# Designing a Minibinder for a Desulfovibrionaceae DNA-Binding Protein

The target is a DNA-binding protein from Desulfovibrionaceae, or possibly one domain of it. The binder is an 89-residue helical minibinder.

Target sequence: MNKVDWERPLNEDEKEFKAMVTDHLPAIVCRTEIAKLTGGWLTLNTIKKDDSNGTGPRKRFTSGRKVLYRRDDLIEYGIRRFGLVEIKGIAA

Starting binder: SEQQQQQQEEEEFEKVVKEAQEFLKKNPGDKIAQKIFGLMAFIYQPLELTKNPELRKKARKFMRKYNKIFQEYKKKKEEEERKKKEEGQ

Backbone model:
């Protein structure tokens, strides 16, 4: 059950997007802060469901009850899971 | 001048973000609009915060792209609402 193909190389637009937004996130992002830090692009409820289904960010960590992500894994998850540019995929 | 052009571009993108926010207020559960706005809001942060001209150029490119996607989505949504009113009458 793997909807995200982590072996696919990012295309040039995706690389540019990742480079553009990387410095605006902390290196480690707490799950509960995701929506605030990404302007609503990524949300707590969606990422929790995706993690439960095995389609979330590539890696996650726990510290006590907190779930944490490296920002690179989080950004790539968003790009690969939801795309950046496909109006056809979101018009339905 | 370059400074005037940069100021006009910042005003352009501020208007785009505000327009998307207003659309979300009128359509509070539209997950597609939330996704589009989230991308635009996330991109807008680098436009305000970076002095790196290459990053600003890339951010402008993406912002214009997603504004186009947002306008097309608004147009489709408005057409759907118009057709529903015609069918309901």
């Amino acid at each position: 059950m793997n909807k995200v193909d982590w072996e696919r190389p990012l295309n040039e637009d995706e690389k540019e997007f990742k480079a553009m937004v990387t410095d605006h996130l902390p290196a480690i992002v707490c799950r509960t802060e995701i929506a605030k830090l990404t302007g609503g692009w990524l949300t707590l409820n969606t990422i929790k469901k995706d993690d439960s289904n095995g389609t979330g960010p590539r890696k996650r960590f726990t510290s006590g009850r907190k779930v944490l992500y490296r920002r690179d894994d989080l950004i790539e998850y968003g790009i690969r899971r939801f795309g950046l540019v496909e109006i056809k995929g979101i018009a339905a | 001048s370059e400074q005037q052009q940069q100021q006009q571009e910042e005003e352009e993108f501020e208007k785009v973000v505000k327009e998307a926010q207003e659309f979300l207020k009128k359509n509070p559960g539209d997950k597609i609009a939330q996704k589009i706005f989230g991308l635009m809001a996330f991109i807008y942060q680098p436009l305000e915060l970076t002095k790196n001209p290459e990053l600003r150029k890339k951010a402008r490119k993406f912002m214009r792209k997603y504004n186009k996607i947002f306008q097309e989505y608004k147009k489709k949504k408005e057409e759907e609402e118009r057709k529903k009113k015609e069918e309901g009458q």

The site includes a helical stretch of the target from Asp13 to His24, a helix and loop from Lys36 to Trp41, and the C-terminal segment from Phe82 to Ala91. All structures and outcomes here come from computational predictions of the complex, and none is measured.

Each step makes substitutions in the best binder so far, called the parent sequence.

## Step 1: I32F and F42Y

Both substitutions lie in binder helix 2. The starting design cannot be placed reliably on the target, so Ile32 and Phe42 have no assignable contacts. The predicted effect is negative, and the parent sequence stays. The variant also lacks a reliable pose, leaving the result unexplained.

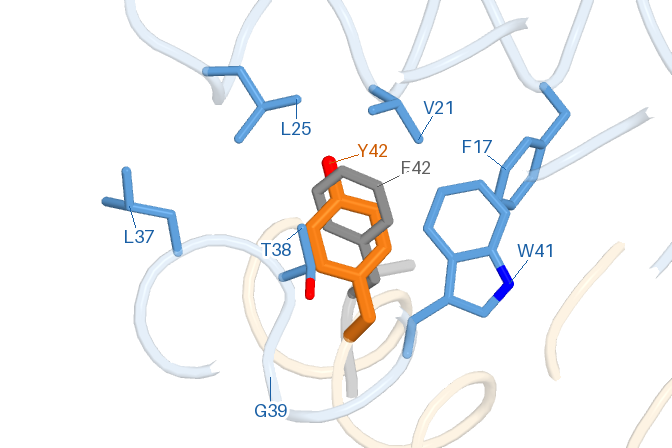
F42Y, with the old side chain in gray, the new one in orange and target residues, including Phe17, Val21 and Trp41, in blue. These views use one predicted model apiece and draw its polar contacts as dashes; the text goes by what most predictions agree on, which may be fewer bonds.

## Step 2: P46V and I69V

Valine replaces Pro46 in helix 2 and Ile69 in helix 3, neither of which has defined contacts. Predicted affinity increases greatly, and this variant becomes the parent sequence.

Val46 rests against target Val21 and His24, and Val69 against target Ile87. Proline lacks the backbone NH needed for helical hydrogen bonding, so removing it may regularize helix 2, although neither substitution is tested alone.

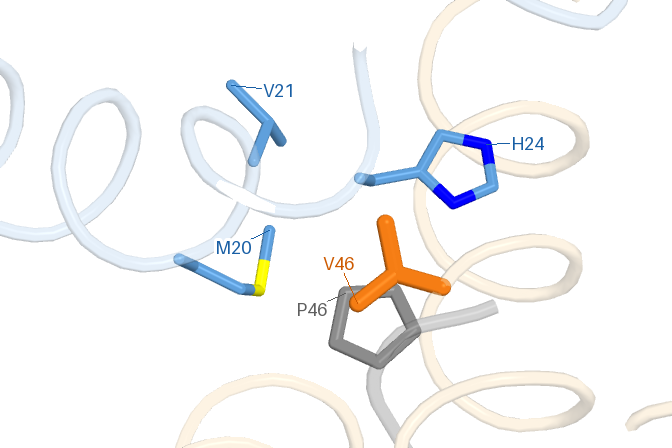
P46V beside target Met20, Val21 and His24.

## Step 3: F37E

Phe37 in helix 2, which only grazes target Gly39, becomes glutamate. Predicted affinity decreases sharply, and the substitution is dropped. The binder no longer has a dependable pose. So marginal a contact hardly explains this; the ring may instead support the binder's own fold.

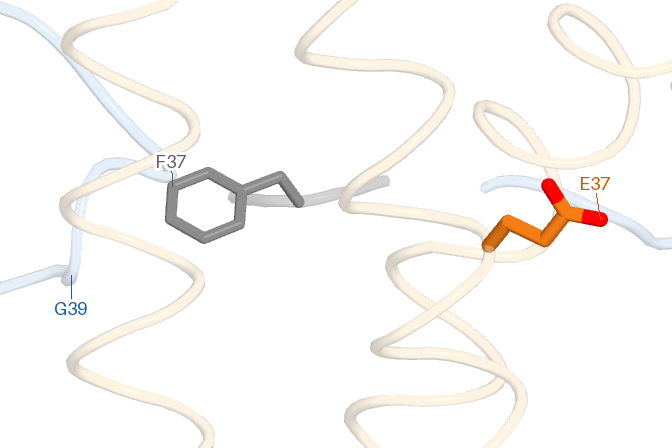
F37E, overlaid on the parent's pose, near target Gly39.

## Step 4: Q45H, K58R and V69I

In helix 2, Gln45 lies against target His24 and hydrogen-bonds to it and to the Leu37 backbone. In helix 3, Lys58 contacts target Glu16 and Met20, and Val69 contacts target Ile87. The variant is expected to be a weaker binder and is set aside.

His45 makes no lasting contact, Arg58 only brushes the target, and binder Phe42 loses target His24. Ile69 still meets Ile87, and binder Lys76 gains a hydrogen bond to the target Gly89 backbone. The losses probably outweigh that gain.

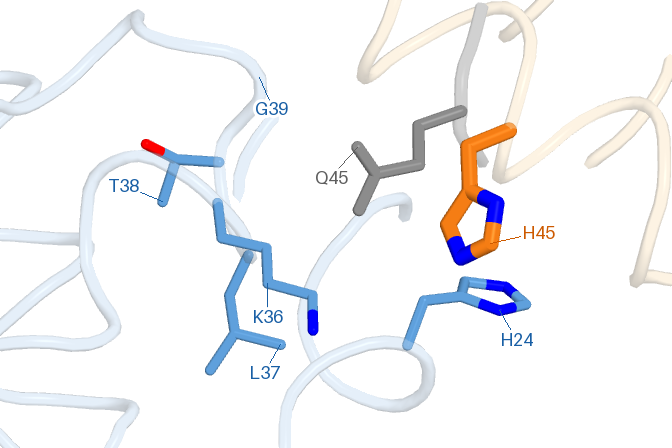
Q45H with target His24 and Lys36 through Gly39.

## Step 5: K58E

This step reverses the charge of Lys58, which lies along target Glu16 and Met20. The variant underperforms in silico, so lysine stays.

Glu58 keeps the Met20 contact but sits near the negative Glu16, making repulsion a likely cause. Contacts also shift elsewhere: target His24 trades binder Phe42 and Gln45 for Thr50.

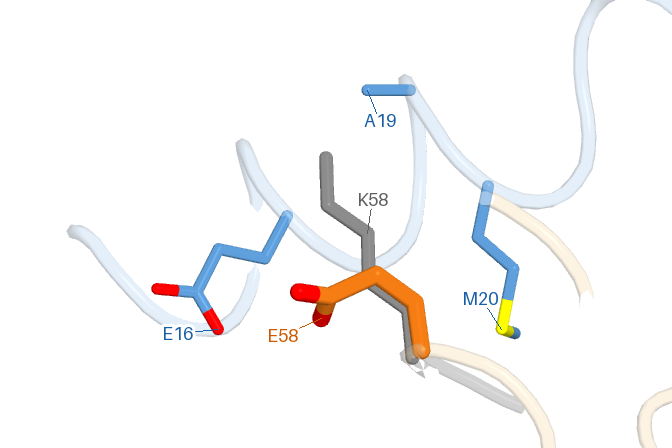
K58E near target Glu16, Ala19 and Met20.

## Step 6: Y66R

Tyr66 in helix 3 leans on target Val85 and hydrogen-bonds to its backbone. With arginine there, predicted affinity is essentially unchanged, and the parent sequence is retained.

Arg66 hydrogen-bonds to the backbone of target Leu84 and Val85 and forms a salt bridge with Glu86. These polar contacts may roughly repay the lost ring packing.

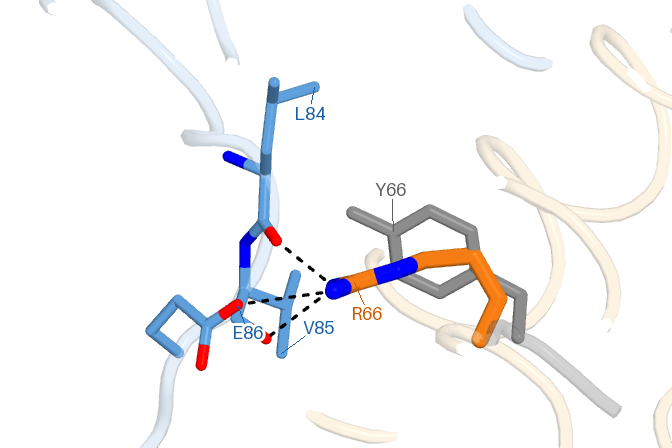
Y66R beside target Leu84, Val85 and Glu86.

## Step 7: Q45T, K58R and E72M

Gln45 hydrogen-bonds to target His24 and the Leu37 backbone, Lys58 contacts target Glu16 and Met20, and Glu72 in helix 3 skims target Ile87. The predicted effect of replacing all three is negative, and none is kept.

Met72 packs against target Ile87 and Ala91, and Arg58 retains lysine's partners, but Thr45 scarcely reaches His24. Threonine may be too short to reproduce glutamine's hydrogen bonds, though its share of the loss is not isolated.

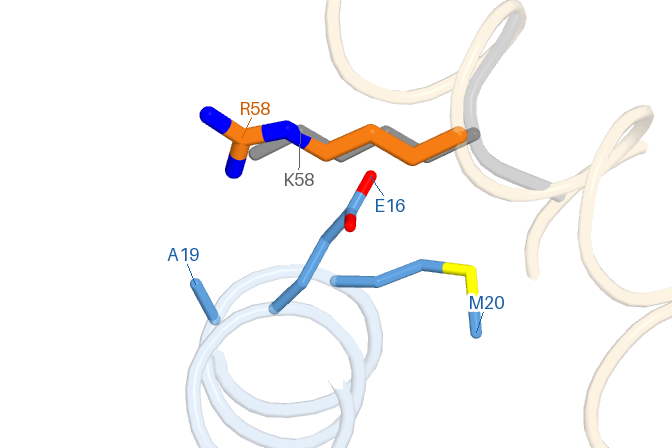
K58R with target Glu16, Ala19 and Met20.

## Step 8: F42T, K61H and Y66D

Phe42 nestles among target Phe17, Val21, His24, Leu25, Thr38 and Trp41. In helix 3, Lys61 forms a salt bridge with target Glu16, and Tyr66 engages target Val85. The predicted effect is strongly negative, and the parent sequence stands.

No reliable complex emerges. Plausible causes include an underfilled hydrophobic pocket, a lost salt bridge and a new negative charge near target Glu86.

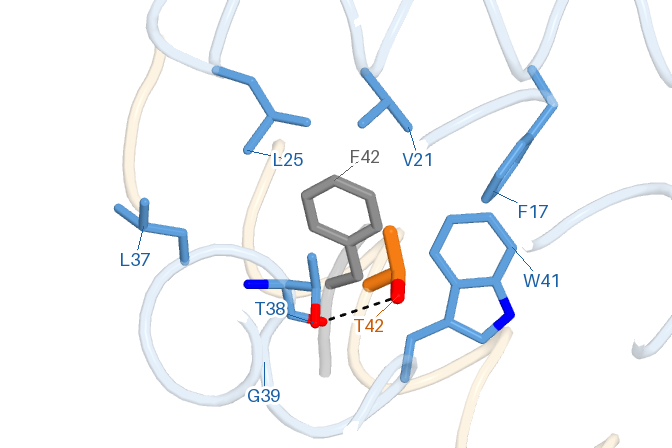
F42T among target residues including Phe17, Val21, Leu25 and Trp41.

## Step 9: F62L

Phe62 in helix 3 covers target Glu16, Phe17 and Met20. With leucine in its place, predicted affinity decreases, so phenylalanine remains.

Leu62 touches the same residues, while binder Lys58 loses its packing with Glu16 and some contacts appear elsewhere. The smaller side chain probably fills this patch less completely.

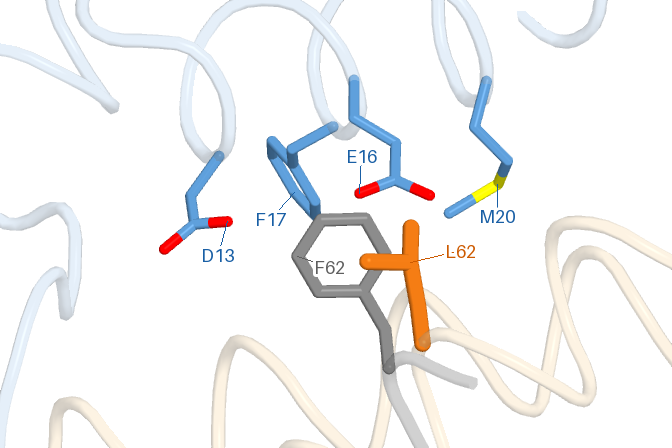
F62L facing target Asp13, Glu16, Phe17 and Met20.

## Step 10: F62V

The same Phe62, over target Glu16, Phe17 and Met20, now becomes valine. This variant is expected to be a much weaker binder and is discarded.

Its position on the target is uncertain. The trend from phenylalanine through leucine to valine suggests that bulk matters here, and valine's low helix propensity may add to the cost.

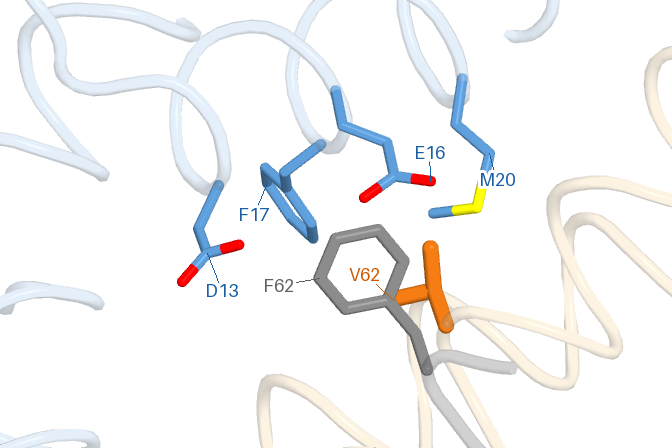
F62V facing target Asp13, Glu16, Phe17 and Met20.

## Step 11: F42W and I43L

Phe42 occupies the pocket around target Val21 and Trp41, and its helix 2 neighbor Ile43 contacts target Phe17 and Met20. The pair of substitutions underperforms by a wide margin in silico and is not kept.

The binder cannot be placed with confidence. Both changes preserve hydrophobic character, so shape is the likely issue: tryptophan may be too large, or leucine's branching may fit poorly.

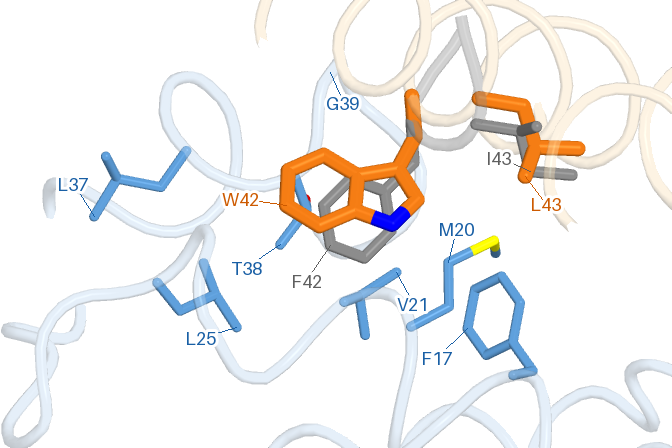
F42W and I43L with target residues including Phe17, Met20 and Val21.

## Step 12: K58D

Aspartate replaces Lys58, the neighbor of target Glu16 and Met20. Predicted affinity decreases, and the parent sequence is unchanged. Asp58 retains only Met20. As with glutamate, an acid seems poorly suited to a position beside Glu16.

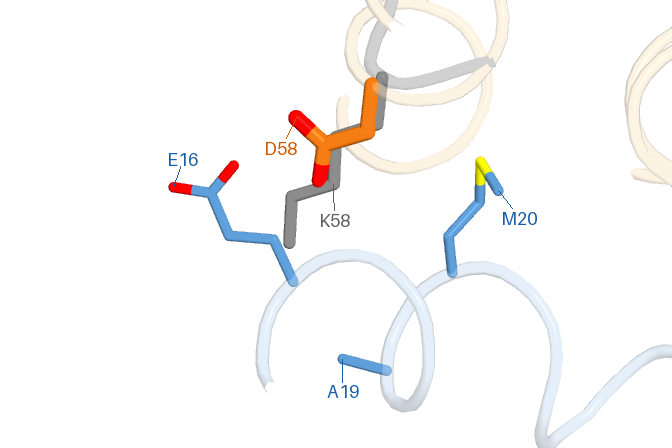
K58D near target Glu16, Ala19 and Met20.

## Step 13: K35N, K58L and Y66K

Lys35 in helix 2 rests on target Phe82 and Val85, Lys58 on target Glu16 and Met20, and Tyr66 on target Val85. The variant outperforms the parent sequence in silico, and all three substitutions carry forward.

Asn35 keeps Phe82, Leu58 keeps both partners, and Lys66 hydrogen-bonds to the target Leu84 backbone. Binder Ile32 and Leu39 gain packing with target Ile87 and Leu84, respectively. Leucine may suit Met20 without repelling Glu16, but the credit belongs to the set.

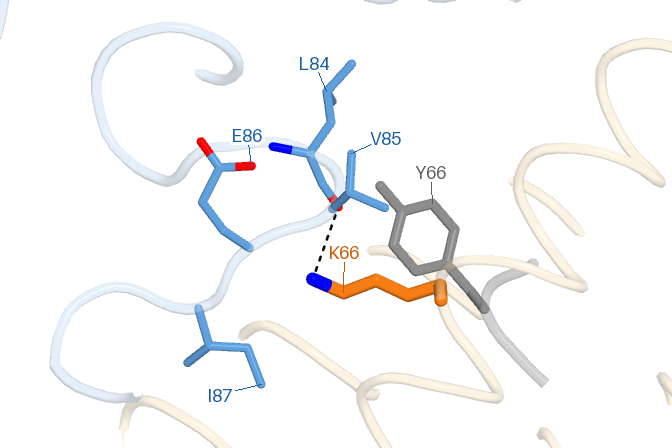
Y66K alongside target Leu84 through Ile87.

## Step 14: L58M and K61T

Leu58 contacts target Glu16 and Met20, while Lys61 now forms salt bridges with target Asp13 and Glu16. Predicted affinity decreases steeply, and neither substitution is adopted.

Met58 preserves leucine's contacts, whereas Thr61 has no stable partner. Losing the salt bridges is the likeliest explanation, although methionine and shifts along the target's C-terminal segment may contribute.

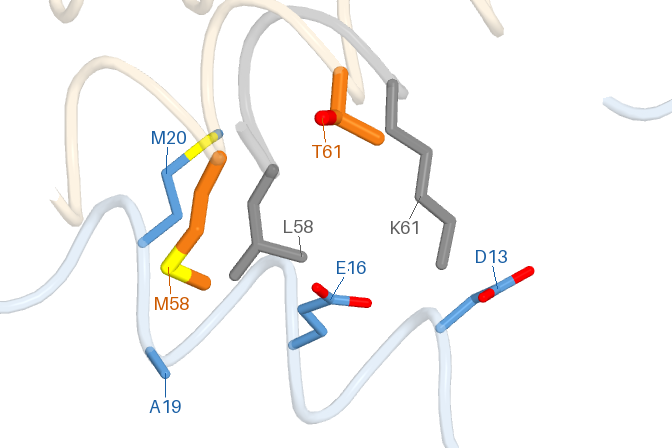
L58M and K61T with target Asp13, Glu16, Ala19 and Met20.

## Step 15: G38M, Q45I and K65N

Gly38 in helix 2 lightly touches target Thr38 through Trp41, and Gln45, in this parent, just reaches target Lys36, Leu37 and Gly39. Lys65 in helix 3 forms a salt bridge with target Asp13 and contacts Val85. The predicted effect is strongly negative, so the parent sequence stays.

The complex has no well-defined arrangement. Methionine may crowd the target loop, isoleucine cannot form side-chain hydrogen bonds, and asparagine removes a charge; any of these could matter.

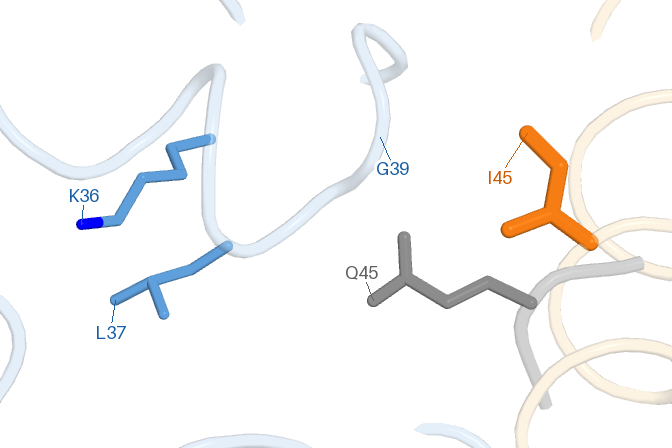
Q45I near target Lys36, Leu37 and Gly39.

## Step 16: L55V

Leu55 in helix 3 makes glancing contact with target Ala19 and Met20. With valine there, predicted affinity increases, giving a new parent sequence.

Val55 packs against Met20. Binder Asn35 gains a hydrogen bond to the target Phe82 backbone and joins binder Ile36 on target Val85. Meanwhile, binder Ile32 loses its packing and Lys61 loses target Asp13. The shorter side chain may let the helices settle into a better overall fit.

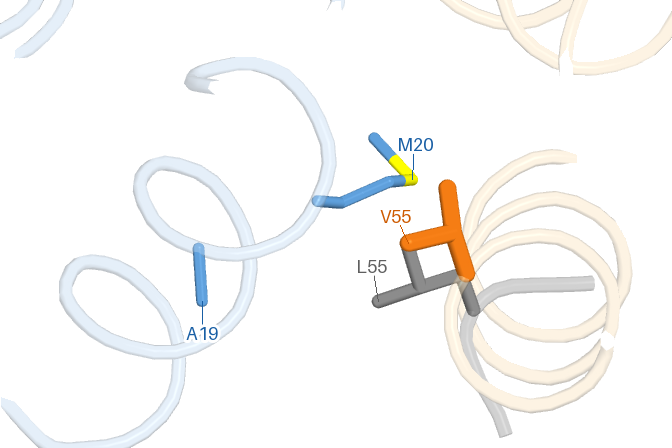
L55V beside target Ala19 and Met20.

## Step 17: E12Q

Glu12 in helix 1 has no persistent contact with the target. The predicted effect of glutamine is neutral, and the parent sequence is kept. Gln12 also lacks a partner, which probably explains why removing the charge matters little.

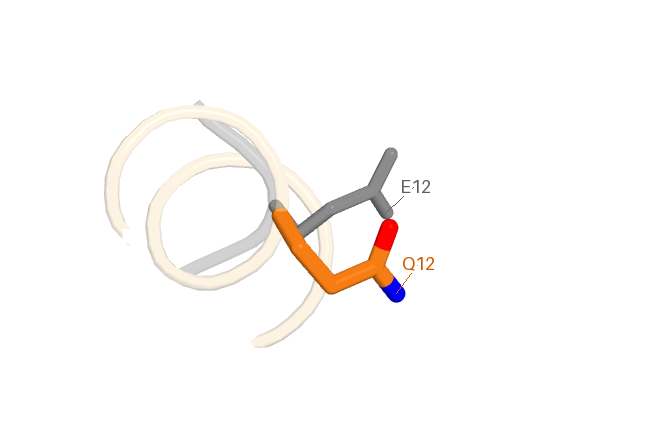
E12Q, with no target residue close enough to draw.

## The resulting design

The best design comes from step 16 and carries K35N, P46V, L55V, K58L, Y66K and I69V. It is expected to be a much stronger binder than the starting design, and its interface is predicted with confidence.

Final binder: SEQQQQQQEEEEFEKVVKEAQEFLKKNPGDKIAQNIFGLMAFIYQVLELTKNPEVRKLARKFMRKKNKVFQEYKKKKEEEERKKKEEGQ

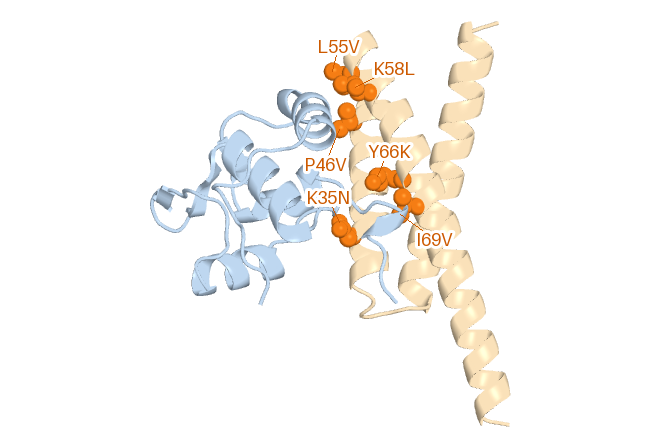
The final complex, with the target in pale blue, the binder in pale orange and side chains that differ from the start as orange spheres.

## What this target wants from a binder

The predictions favor a closely fitted hydrophobic center. Binder Leu39, Phe42, Ile43 and Phe62 gather around target Phe17, while binder Val55, Leu58 and Ala59 help cover target Met20. At position 62, phenylalanine is preferred to the smaller residues tried. Valines at 46 and 69, introduced together, meet target His24 and Ile87.

Around this center, the predictions favor lysines at binder positions 61 and 65, opposite target Glu16 and Asp13. They also favor hydrogen-bond donors at 35, 45 and 66 that can reach the target backbone. Most of this evidence comes from combined substitutions, though position 66 accepts tyrosine and arginine about equally.

The clearest things to avoid are acids at binder position 58, glutamate in place of Phe37 and a smaller residue at 62. More tentatively, the predictions disfavor proline at 46, resizing Phe42, adding bulk at Gly38, and replacing Gln45 or either salt-bridging lysine.